Antibody Fv variants against a CENP-V/GFA domain-containing protein

The target was a CENP-V/GFA domain-containing protein from Gammaproteobacteria.

Target sequence: MIKGRCECKRVQYRIDGDIRDFSHCHCSQCRRLHGAAFASFAGVRRADFSYDSGESDLKCYASSPTHGRVFCGHCGSNILVELQAEPDELYLAMGTIEGDPALPEGYHIFVDSKAPWHSINDSLFQYPAEPDED

Starting Fv: VH: QVQLVQSGAEVKKPGASVKVSCKASGYTLTDDLINWMRQAPGQGLEWMGWIDALHRSIKYADKFQGRVTFTLDTSISTAYMELSRLRSDDTAVYYCARDYLEGGIWKSYWGQGTLVTVSS VL: DVVMTQSPLSLPVTLGQPASISCRSSQSSPLLVGPLFFHWYLQKPGQSPQLLIYKVSDRASGVPDRFSGSGSGTDFTLKISRVEAEDVGVYYCMQAYQPPYTFGQGTKLEIK

A model of the two together, with the target as the first chain:
């Protein structure tokens, strides 16, 4: 069982299952919304995710016609991304996950949009945009 | 302002294919989502799917899966919808629509529509 | 598939009077962000549809403030406080929170 929270601790959640995906997104929206060189996400099944507290403190932002972003309305912590095309999946902001959970091998996406002042120094696979389907 | 200009009306026989173009004037379709809809005569709107240039992904409505293909040619700012194995109930006006957010405001600009008539 | 049911399907209104259109979805969005992707469109005679209301209640650019949207869960409402001649057309609700995206049947608004 994996737990996570926002900075102010109002929003708390749990994952009763595995983290199925681990990615670092360099797209310009993620860089701006997270105030960072990239945003790291843990992909989980919606069925495995539940809020322990603070669901009423959440706010939502449509970052595109296909992506909704959920954040704590009190402290501003990014919590997760929901995709209409993938209603059974949630993409959790890795920084809100507590502990050291088991992760699949990570990868970088939208490296074509990487911040010019940042260098990727790991050996993880880099996709120019989304991963290829294979 | 960005305008979407669609290709002209088409008359097709059952079993043929049609390819409808949707050209954005003065703009490159690199960051937007293009939805495709159709409207049969005297009927409501039906969603066919989208091509999302920003996330480089495509979604087809299940009803059209296997018969429809969306493509995007960014060099000429043109999206395409190709529907194969046409039948008479595919007679409709086909629309493309550009959807995006700017300053938190949702914008949705529709092409003028393309009438496709399927008759023997 | 999410079925969107509009009521009424035909809406004759006296000029200057209010109008109200309801839209009910067969299920609420599983997404917390679902309401961000519920919209209303107007198709004026001989024209392409145009976005009227997005995110349940936000007016699209150039839409007069006599138009308002509200709702939550499965029940949504579009209201016109004072109908004008230019408001004639077919109104569609749309859910875009779960593919396949679906429209209501349409409500034809006419001046009687």
């Amino acid at each position: 069982m994996i737990k996570g929270r926002c900075e102010c601790k109002r929003v708390q959640y749990r994952i009763d299952g595995d983290i199925r995906d681990f990615s670092h997104c360099h797209c310009s929206q993620c860089r701006r919304l997270h105030g960072a060189a990239f945003a790291s996400f843990a992909g989980v099944r919606r069925a495995d995710f539940s809020y322990d507290s603070g669901e009423s403190d959440l706010k939502c932002y449509a970052s595109s016609p296909t992506h909704g972003r959920v954040f704590c309305g009190h402290c501003g912590s990014n919590i997760l991304v929901e995709l209409q095309a993938e209603p059974d999946e949630l993409y959790l902001a890795m920084g809100t996950i507590e502990g050291d959970p088991a992760l699949p091998e990570g990868y970088h996406i939208f490296v074509d949009s990487k911040a010019p002042w940042h260098s990727i120094n790991d050996s993880l696979f880099q996709y120019p945009a989304e991963p290829d389907e294979d | 302002q960005v305008q979407l200009v669609q290709s002209g009306a088409e008359v097709k026989k059952p079993g043929a294919s049609v390819k409808v173009s949707c050209k954005a004037s003065g703009y490159t379709l690199t960051d937007d989502l293009i939805n495709w809809m159709r409207q049969a005569p005297g009927q409501g709107l039906e969603w066919m799917g989208w091509i999302d240039a920003l996330h480089r992904s495509i979604k087809y409505a299940d009803k059209f899966q296997g018969r429809v293909t969306f493509t995007l040619d960014t060099s000429i700012s043109t999206a395409y919808m190709e529907l194969s194995r046409l039948r008479s109930d595919d007679t409709a006006v086909y629309y493309c629509a550009r959807d995006y957010l700017e300053g938190g405001i949702w914008k949705s600009y529709w092409g003028q529509g393309t009438l496709v008539t399927v008759s023997s | 598939d999410v079925v969107m049911t509009q009521s009424p399907l035909s809406l004759p209104v006296t000029l200057g009077q209010p109008a109200s259109i309801s839209c009910r979805s067969s299920q609420s969005s599983p997404l917390l962000v679902g309401p961000l992707f519920f919209h209303w469109y107007l198709q004026k005679p001989g024209q392409s549809p145009q976005l009227l209301i997005y995110k349940v209640s936000d007016r699209a650019s150039g839409v007069p403030d006599r138009f308002s949207g509200s709702g939550s869960g499965t029940d949504f409402t579009l209201k016109i406080s004072r109908v004008e001649a230019e408001d004639v057309g077919v109104y569609y609700c749309m859910q875009a929170y779960q593919p396949p995206y679906t429209f209501g049947q349409g409500t034809k608004l006419e001046i009687k």

All structures were modelled rather than measured, so every effect on binding is a prediction.

The first mutant, H:D52S, left the predicted affinity for the target about unchanged (H: and L: mark the binder's heavy and light chains, each numbered sequentially; target residues have no prefix). The aspartate in CDR-H2 had hydrogen-bonded to T66, whereas the shorter serine found no lasting partner. Elsewhere, H:H55 gained a hydrogen bond to S64, and L:F37 exchanged A62 and Q84 for T66, which may have offset the loss. The starting design remained the running best.

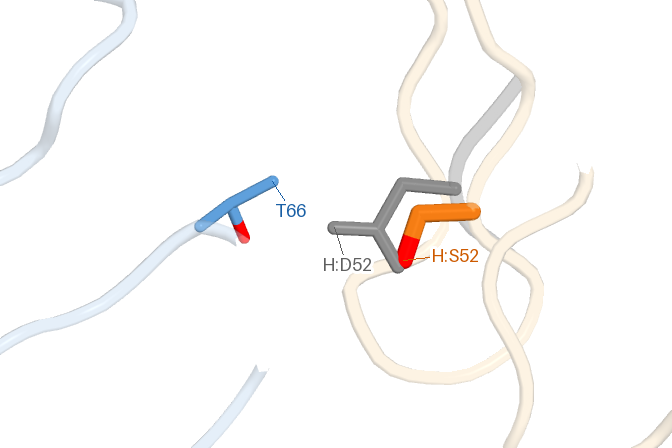
H:D52S beside target T66, with the old side chain in gray, the new one in orange and the target in blue. The close-ups each come from a single predicted structure, whose polar contacts are dashed; the text counts only contacts that most of the models share.

H:L101F/L:L31I/L:Y97F rendered the modelled binder less sticky toward the target. Previously, H:L101 in CDR-H3 had rested on S64, L:L31 in CDR-L1 had lain against E82, Q84 and P87, and L:Y97 in CDR-L3 had only grazed Q84. The mutant could not be placed reliably on the target, so its contacts offered no explanation, and none of the substitutions was kept.

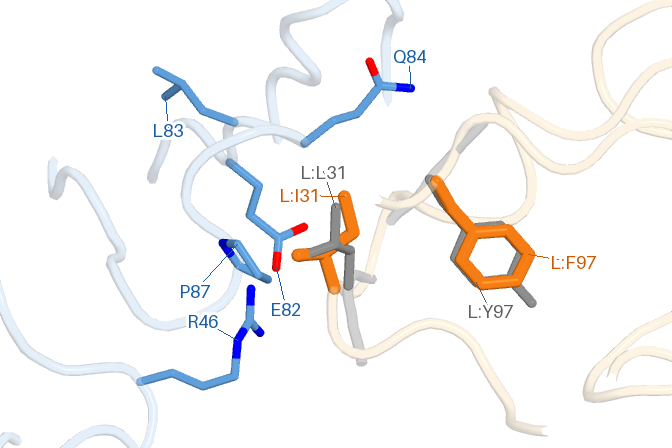
L:L31I and L:Y97F with target R46, E82, L83, Q84 and P87.

Relative to the running best, H:L101I/L:L36Y was predicted to favor complex formation. Isoleucine at H:101 kept the contact with S64 and added A62. In CDR-L1, L:L36 had packed against C60, Y61 and A62; the tyrosine retained A62 and hydrogen-bonded to the C60 backbone, while neighboring L:F37 lost A62 and Q84. Either the fit of the β-branched isoleucine or the new hydrogen bond could have accounted for the gain. The pair was carried forward.

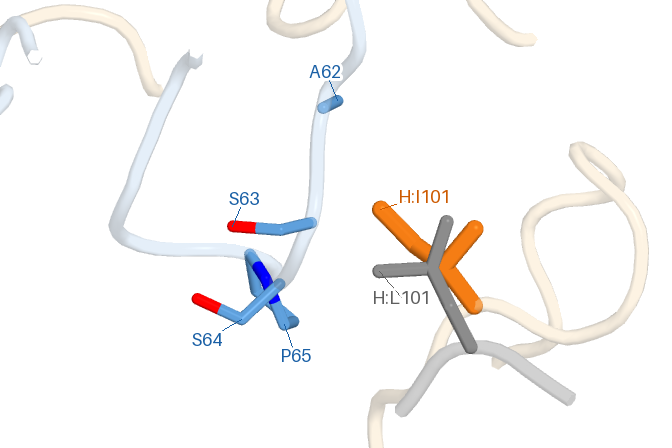
H:L101I with target A62, S63, S64 and P65.

Under L:L32I/L:V33S/L:Y36M, the computed interface became stronger. All three positions lie in CDR-L1. Isoleucine at L:32 traded L58 and C60 for L80 and E82 while staying on V70. Serine at L:33 kept only C60 of the valine's packing partners but added a hydrogen bond to E82, plausibly because a hydroxyl suits a carboxylate better than a methyl group does. Both positions preserved their backbone hydrogen bonds to E82. Methionine at L:36 gave up the tyrosine's hydrogen bond and lay against C60 and A62, and L:F37 picked up A62, G68 and Q84. The three entered the running best together, their separate contributions unresolved.

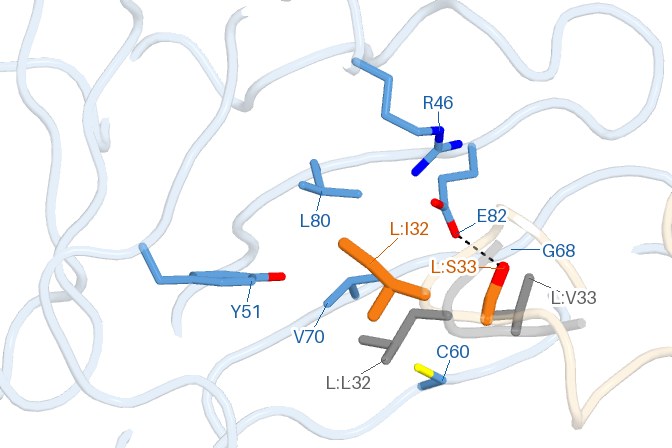
L:L32I and L:V33S among target C60, G68, V70, L80 and E82.

Introducing H:I101L/L:I32V/L:S33D into the binder greatly decreased its predicted affinity. In the running best, H:I101 touched S64, L:I32 sat against V70, L80 and E82, and L:S33 hydrogen-bonded to E82. No trustworthy bound arrangement emerged for the mutant. Repulsion between the new aspartate and E82 was a reasonable suspect, but the other two substitutions could also have contributed. All three were discarded.

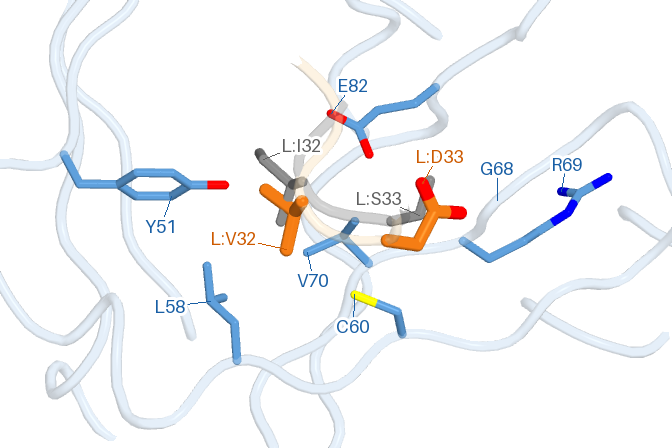
L:I32V and L:S33D among target L58, C60, G68, V70 and E82.

In the model, L:P99I made the binder stickier toward the target. The CDR-L3 proline had leaned on Q84 and A85. Isoleucine kept A85 and formed a backbone-to-backbone hydrogen bond with Q84, and H:K59 also came into contact with A85. Proline has no amide hydrogen and restricts the backbone, so the benefit may have come more from freeing the main chain than from the isoleucine side chain. This mutant became the running best.

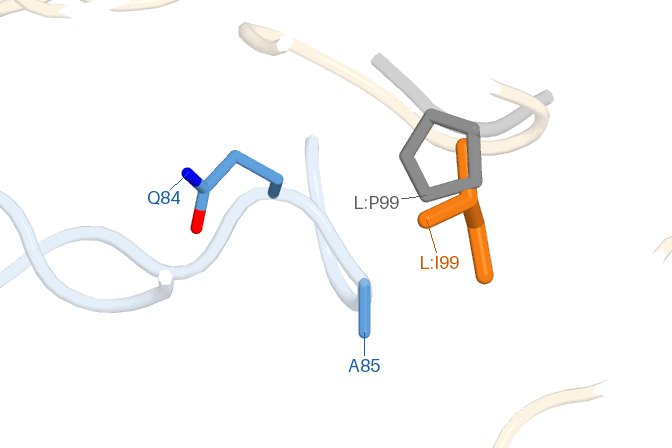
L:P99I beside target Q84 and A85.

Compared with that design, H:W50F/H:D52N/L:I32L was predicted to disfavor complex formation strongly. In CDR-H2, phenylalanine still met T66 as the tryptophan had, but asparagine lost the aspartate's hydrogen bond to it. Leucine at L:32 shifted its packing from L80 and E82 back to L58 and C60. H:H55 gained F110, while L:I99 lost its backbone bond to Q84. The missing hydrogen bonds and the shift in CDR-L1 may have acted together; the T66 bond alone seemed an insufficient explanation, since H:D52S had lost it without evident cost. The running best was unchanged.

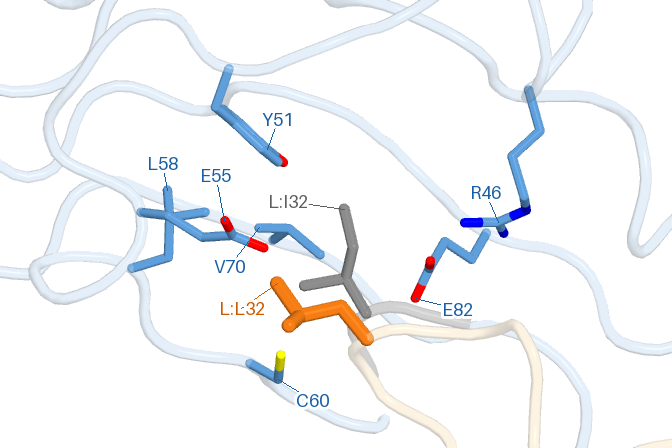
L:I32L among target Y51, L58, C60, V70 and E82.

With L:Y97F, the modelled interface became neither clearly stronger nor weaker. Both rings only brushed Q84, which suggested that the tyrosine hydroxyl contributed little, and a new contact between L:Q98 and P87 brought no apparent benefit. The result also hinted that the earlier decline with H:L101F/L:L31I/L:Y97F had come from one or both of its other substitutions. Tyrosine was retained.

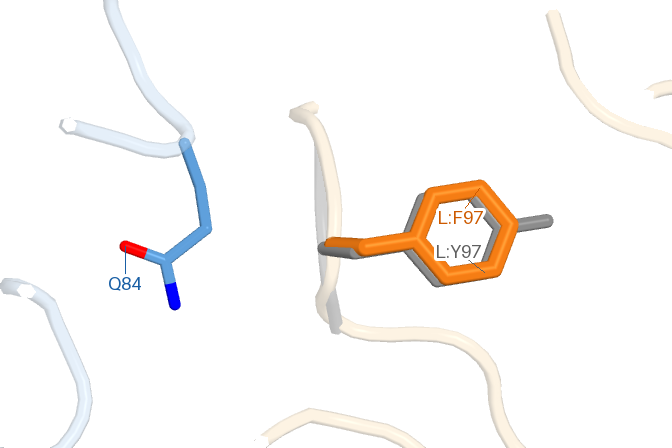
L:Y97F beside target Q84.

Introducing L:M36L increased the binder's predicted affinity. Methionine had contacted C60 and A62, and leucine, the starting residue here, covered Y61 as well. Its branched, less flexible side chain probably fitted this stretch of target strand better. Tyrosine and methionine had each arrived at L:36 within an improved mutant, a reminder that a group's gain does not vouch for every member. Leucine was carried forward.

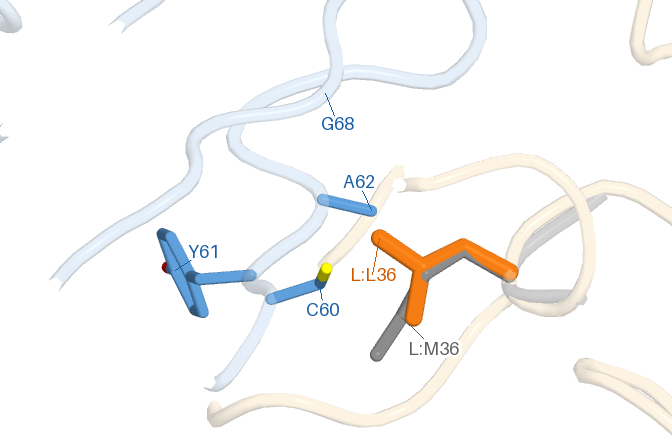
L:M36L with target C60, Y61, A62 and G68.

L:I32P left the binder less sticky toward the target in the prediction. Isoleucine had packed against V70, L80 and E82 and hydrogen-bonded to E82 through its backbone. Proline kept only the packing on E82, and adjacent L:L31 lost Q84. The likely cause was the removal of both an amide hydrogen that the carboxylate could accept and a side chain long enough to reach the hydrophobic residues. The substitution was dropped.

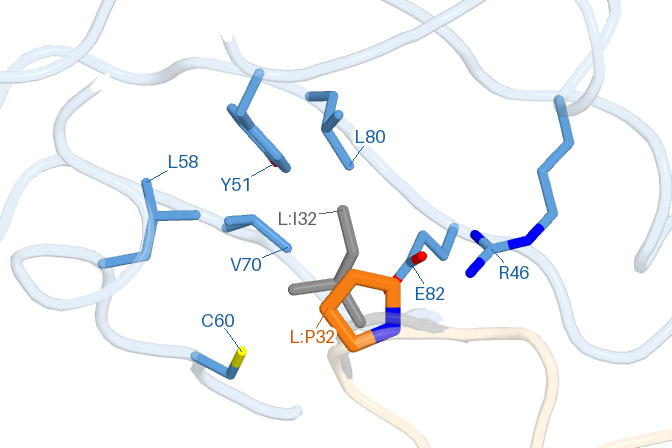
L:I32P among target L58, C60, V70, L80 and E82.

Relative to the running best, H:Y100F seemed to leave predicted complex formation unaffected. This CDR-H3 residue made only glancing contact with P65 as either tyrosine or phenylalanine, so removing the hydroxyl presumably took little from the interface. The running best kept its tyrosine.

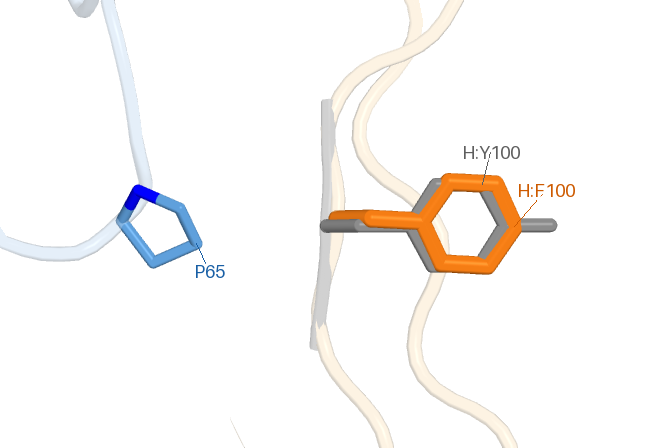
H:Y100F beside target P65.

Under H:H55F, the computed interface stayed about as strong as before. The CDR-H2 histidine had lain against target H67, and phenylalanine reached S64 and F110 in addition. The contacts did not explain why this wider footprint brought no gain, and the substitution was not adopted.

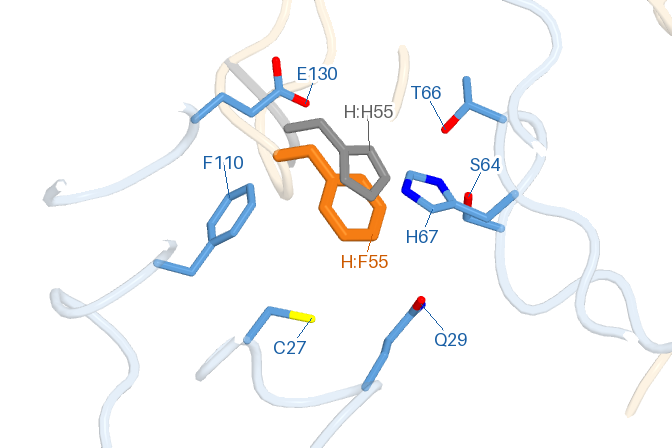
H:H55F among target S64, T66, H67 and F110.

Putting H:I101M into the binder decreased its expected affinity. Isoleucine had by now settled against A62, S64 and P65, whereas methionine merely skimmed A62. A compact side chain branching close to the backbone appeared to fit this surface better than a long, flexible one. That reading agreed with the mutants containing leucine or phenylalanine here, although those had carried other changes. Isoleucine stayed.

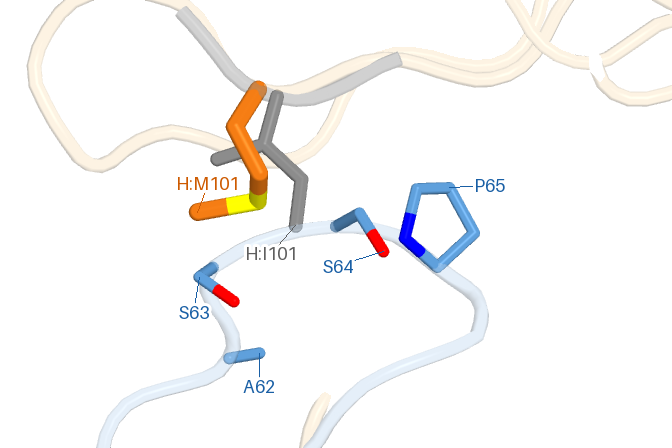
H:I101M with target A62, S63, S64 and P65.

As modelled, L:P30V/L:L36V rendered the binder much less sticky toward the target. Valine at L:30 in CDR-L1 preserved the proline's backbone hydrogen bond to R46, but valine at L:36 lost C60 and Y61 and held only A62. H:I101 also lost P65, while L:Y101 gained a hydrogen bond to Q84. Valine may have been too short to span the strand, and replacing the proline may have loosened the loop; the two effects were not separated. Neither substitution was kept.

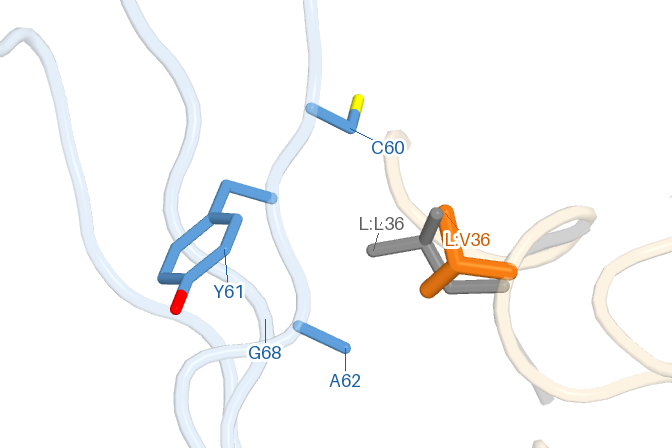
L:L36V with target C60, Y61, A62 and G68.

Against the running best, L:I32M was predicted to make little difference to complex formation. Methionine maintained the V70 contact and the backbone hydrogen bond to E82, and exchanged packing on L80 and E82 for Y51. The site evidently accommodated more than one hydrophobic shape. Isoleucine was retained.

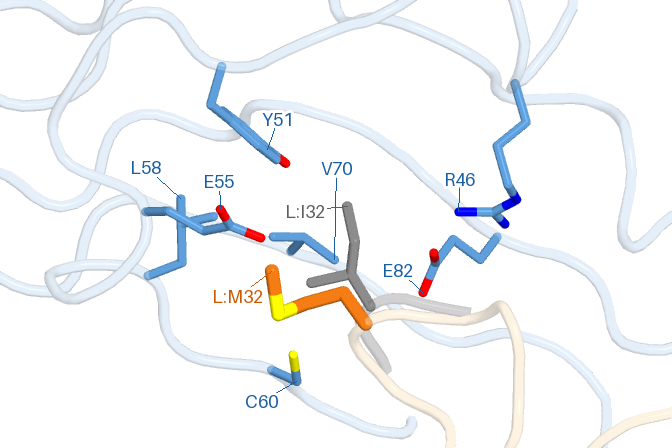
L:I32M among target Y51, L58, C60, V70 and E82.

The best design overall differed from the start by H:L101I/L:L32I/L:V33S/L:P99I. It was predicted to bind far better than the starting Fv, with moderate confidence in the modelled interface.

Best design: VH: QVQLVQSGAEVKKPGASVKVSCKASGYTLTDDLINWMRQAPGQGLEWMGWIDALHRSIKYADKFQGRVTFTLDTSISTAYMELSRLRSDDTAVYYCARDYIEGGIWKSYWGQGTLVTVSS VL: DVVMTQSPLSLPVTLGQPASISCRSSQSSPLISGPLFFHWYLQKPGQSPQLLIYKVSDRASGVPDRFSGSGSGTDFTLKISRVEAEDVGVYYCMQAYQIPYTFGQGTKLEIK

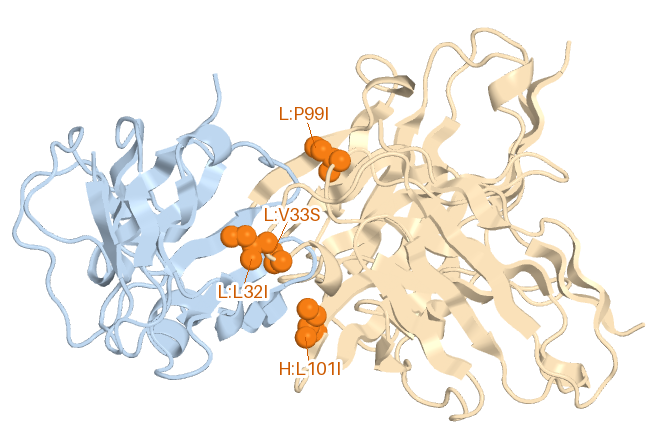
The whole complex, with the target in pale blue, the binder in pale orange and the side chains of H:L101I/L:L32I/L:V33S/L:P99I as orange spheres.

Taken together, the predictions favored a binder whose CDR-L1 offered hydrogen bonds to E82 and hydrophobic side chains to the strands around it. That meant isoleucine or methionine at L:32 against V70, serine at L:33 beside E82 (a choice tested only in combination), and leucine at L:36 across C60, Y61 and A62. They also favored isoleucine at H:101 against A62, S64 and P65, and a residue at L:99 whose backbone could bond to Q84. Further contacts were present but never varied, including H:L33, H:W106 and L:F37 around P65 and the salt bridge from H:R56 to D112. Serine at H:52 and phenylalanine at H:55, H:100 or L:97 were tolerated without predicted benefit.

The predictions argued most directly against proline at L:32 or L:99 and methionine at H:101 or L:36. An acidic residue at L:33 next to E82, a shortened L:36 together with the loss of L:P30, and the combination H:W50F/H:D52N/L:I32L also looked best avoided, though each was seen only in a mutant with several substitutions.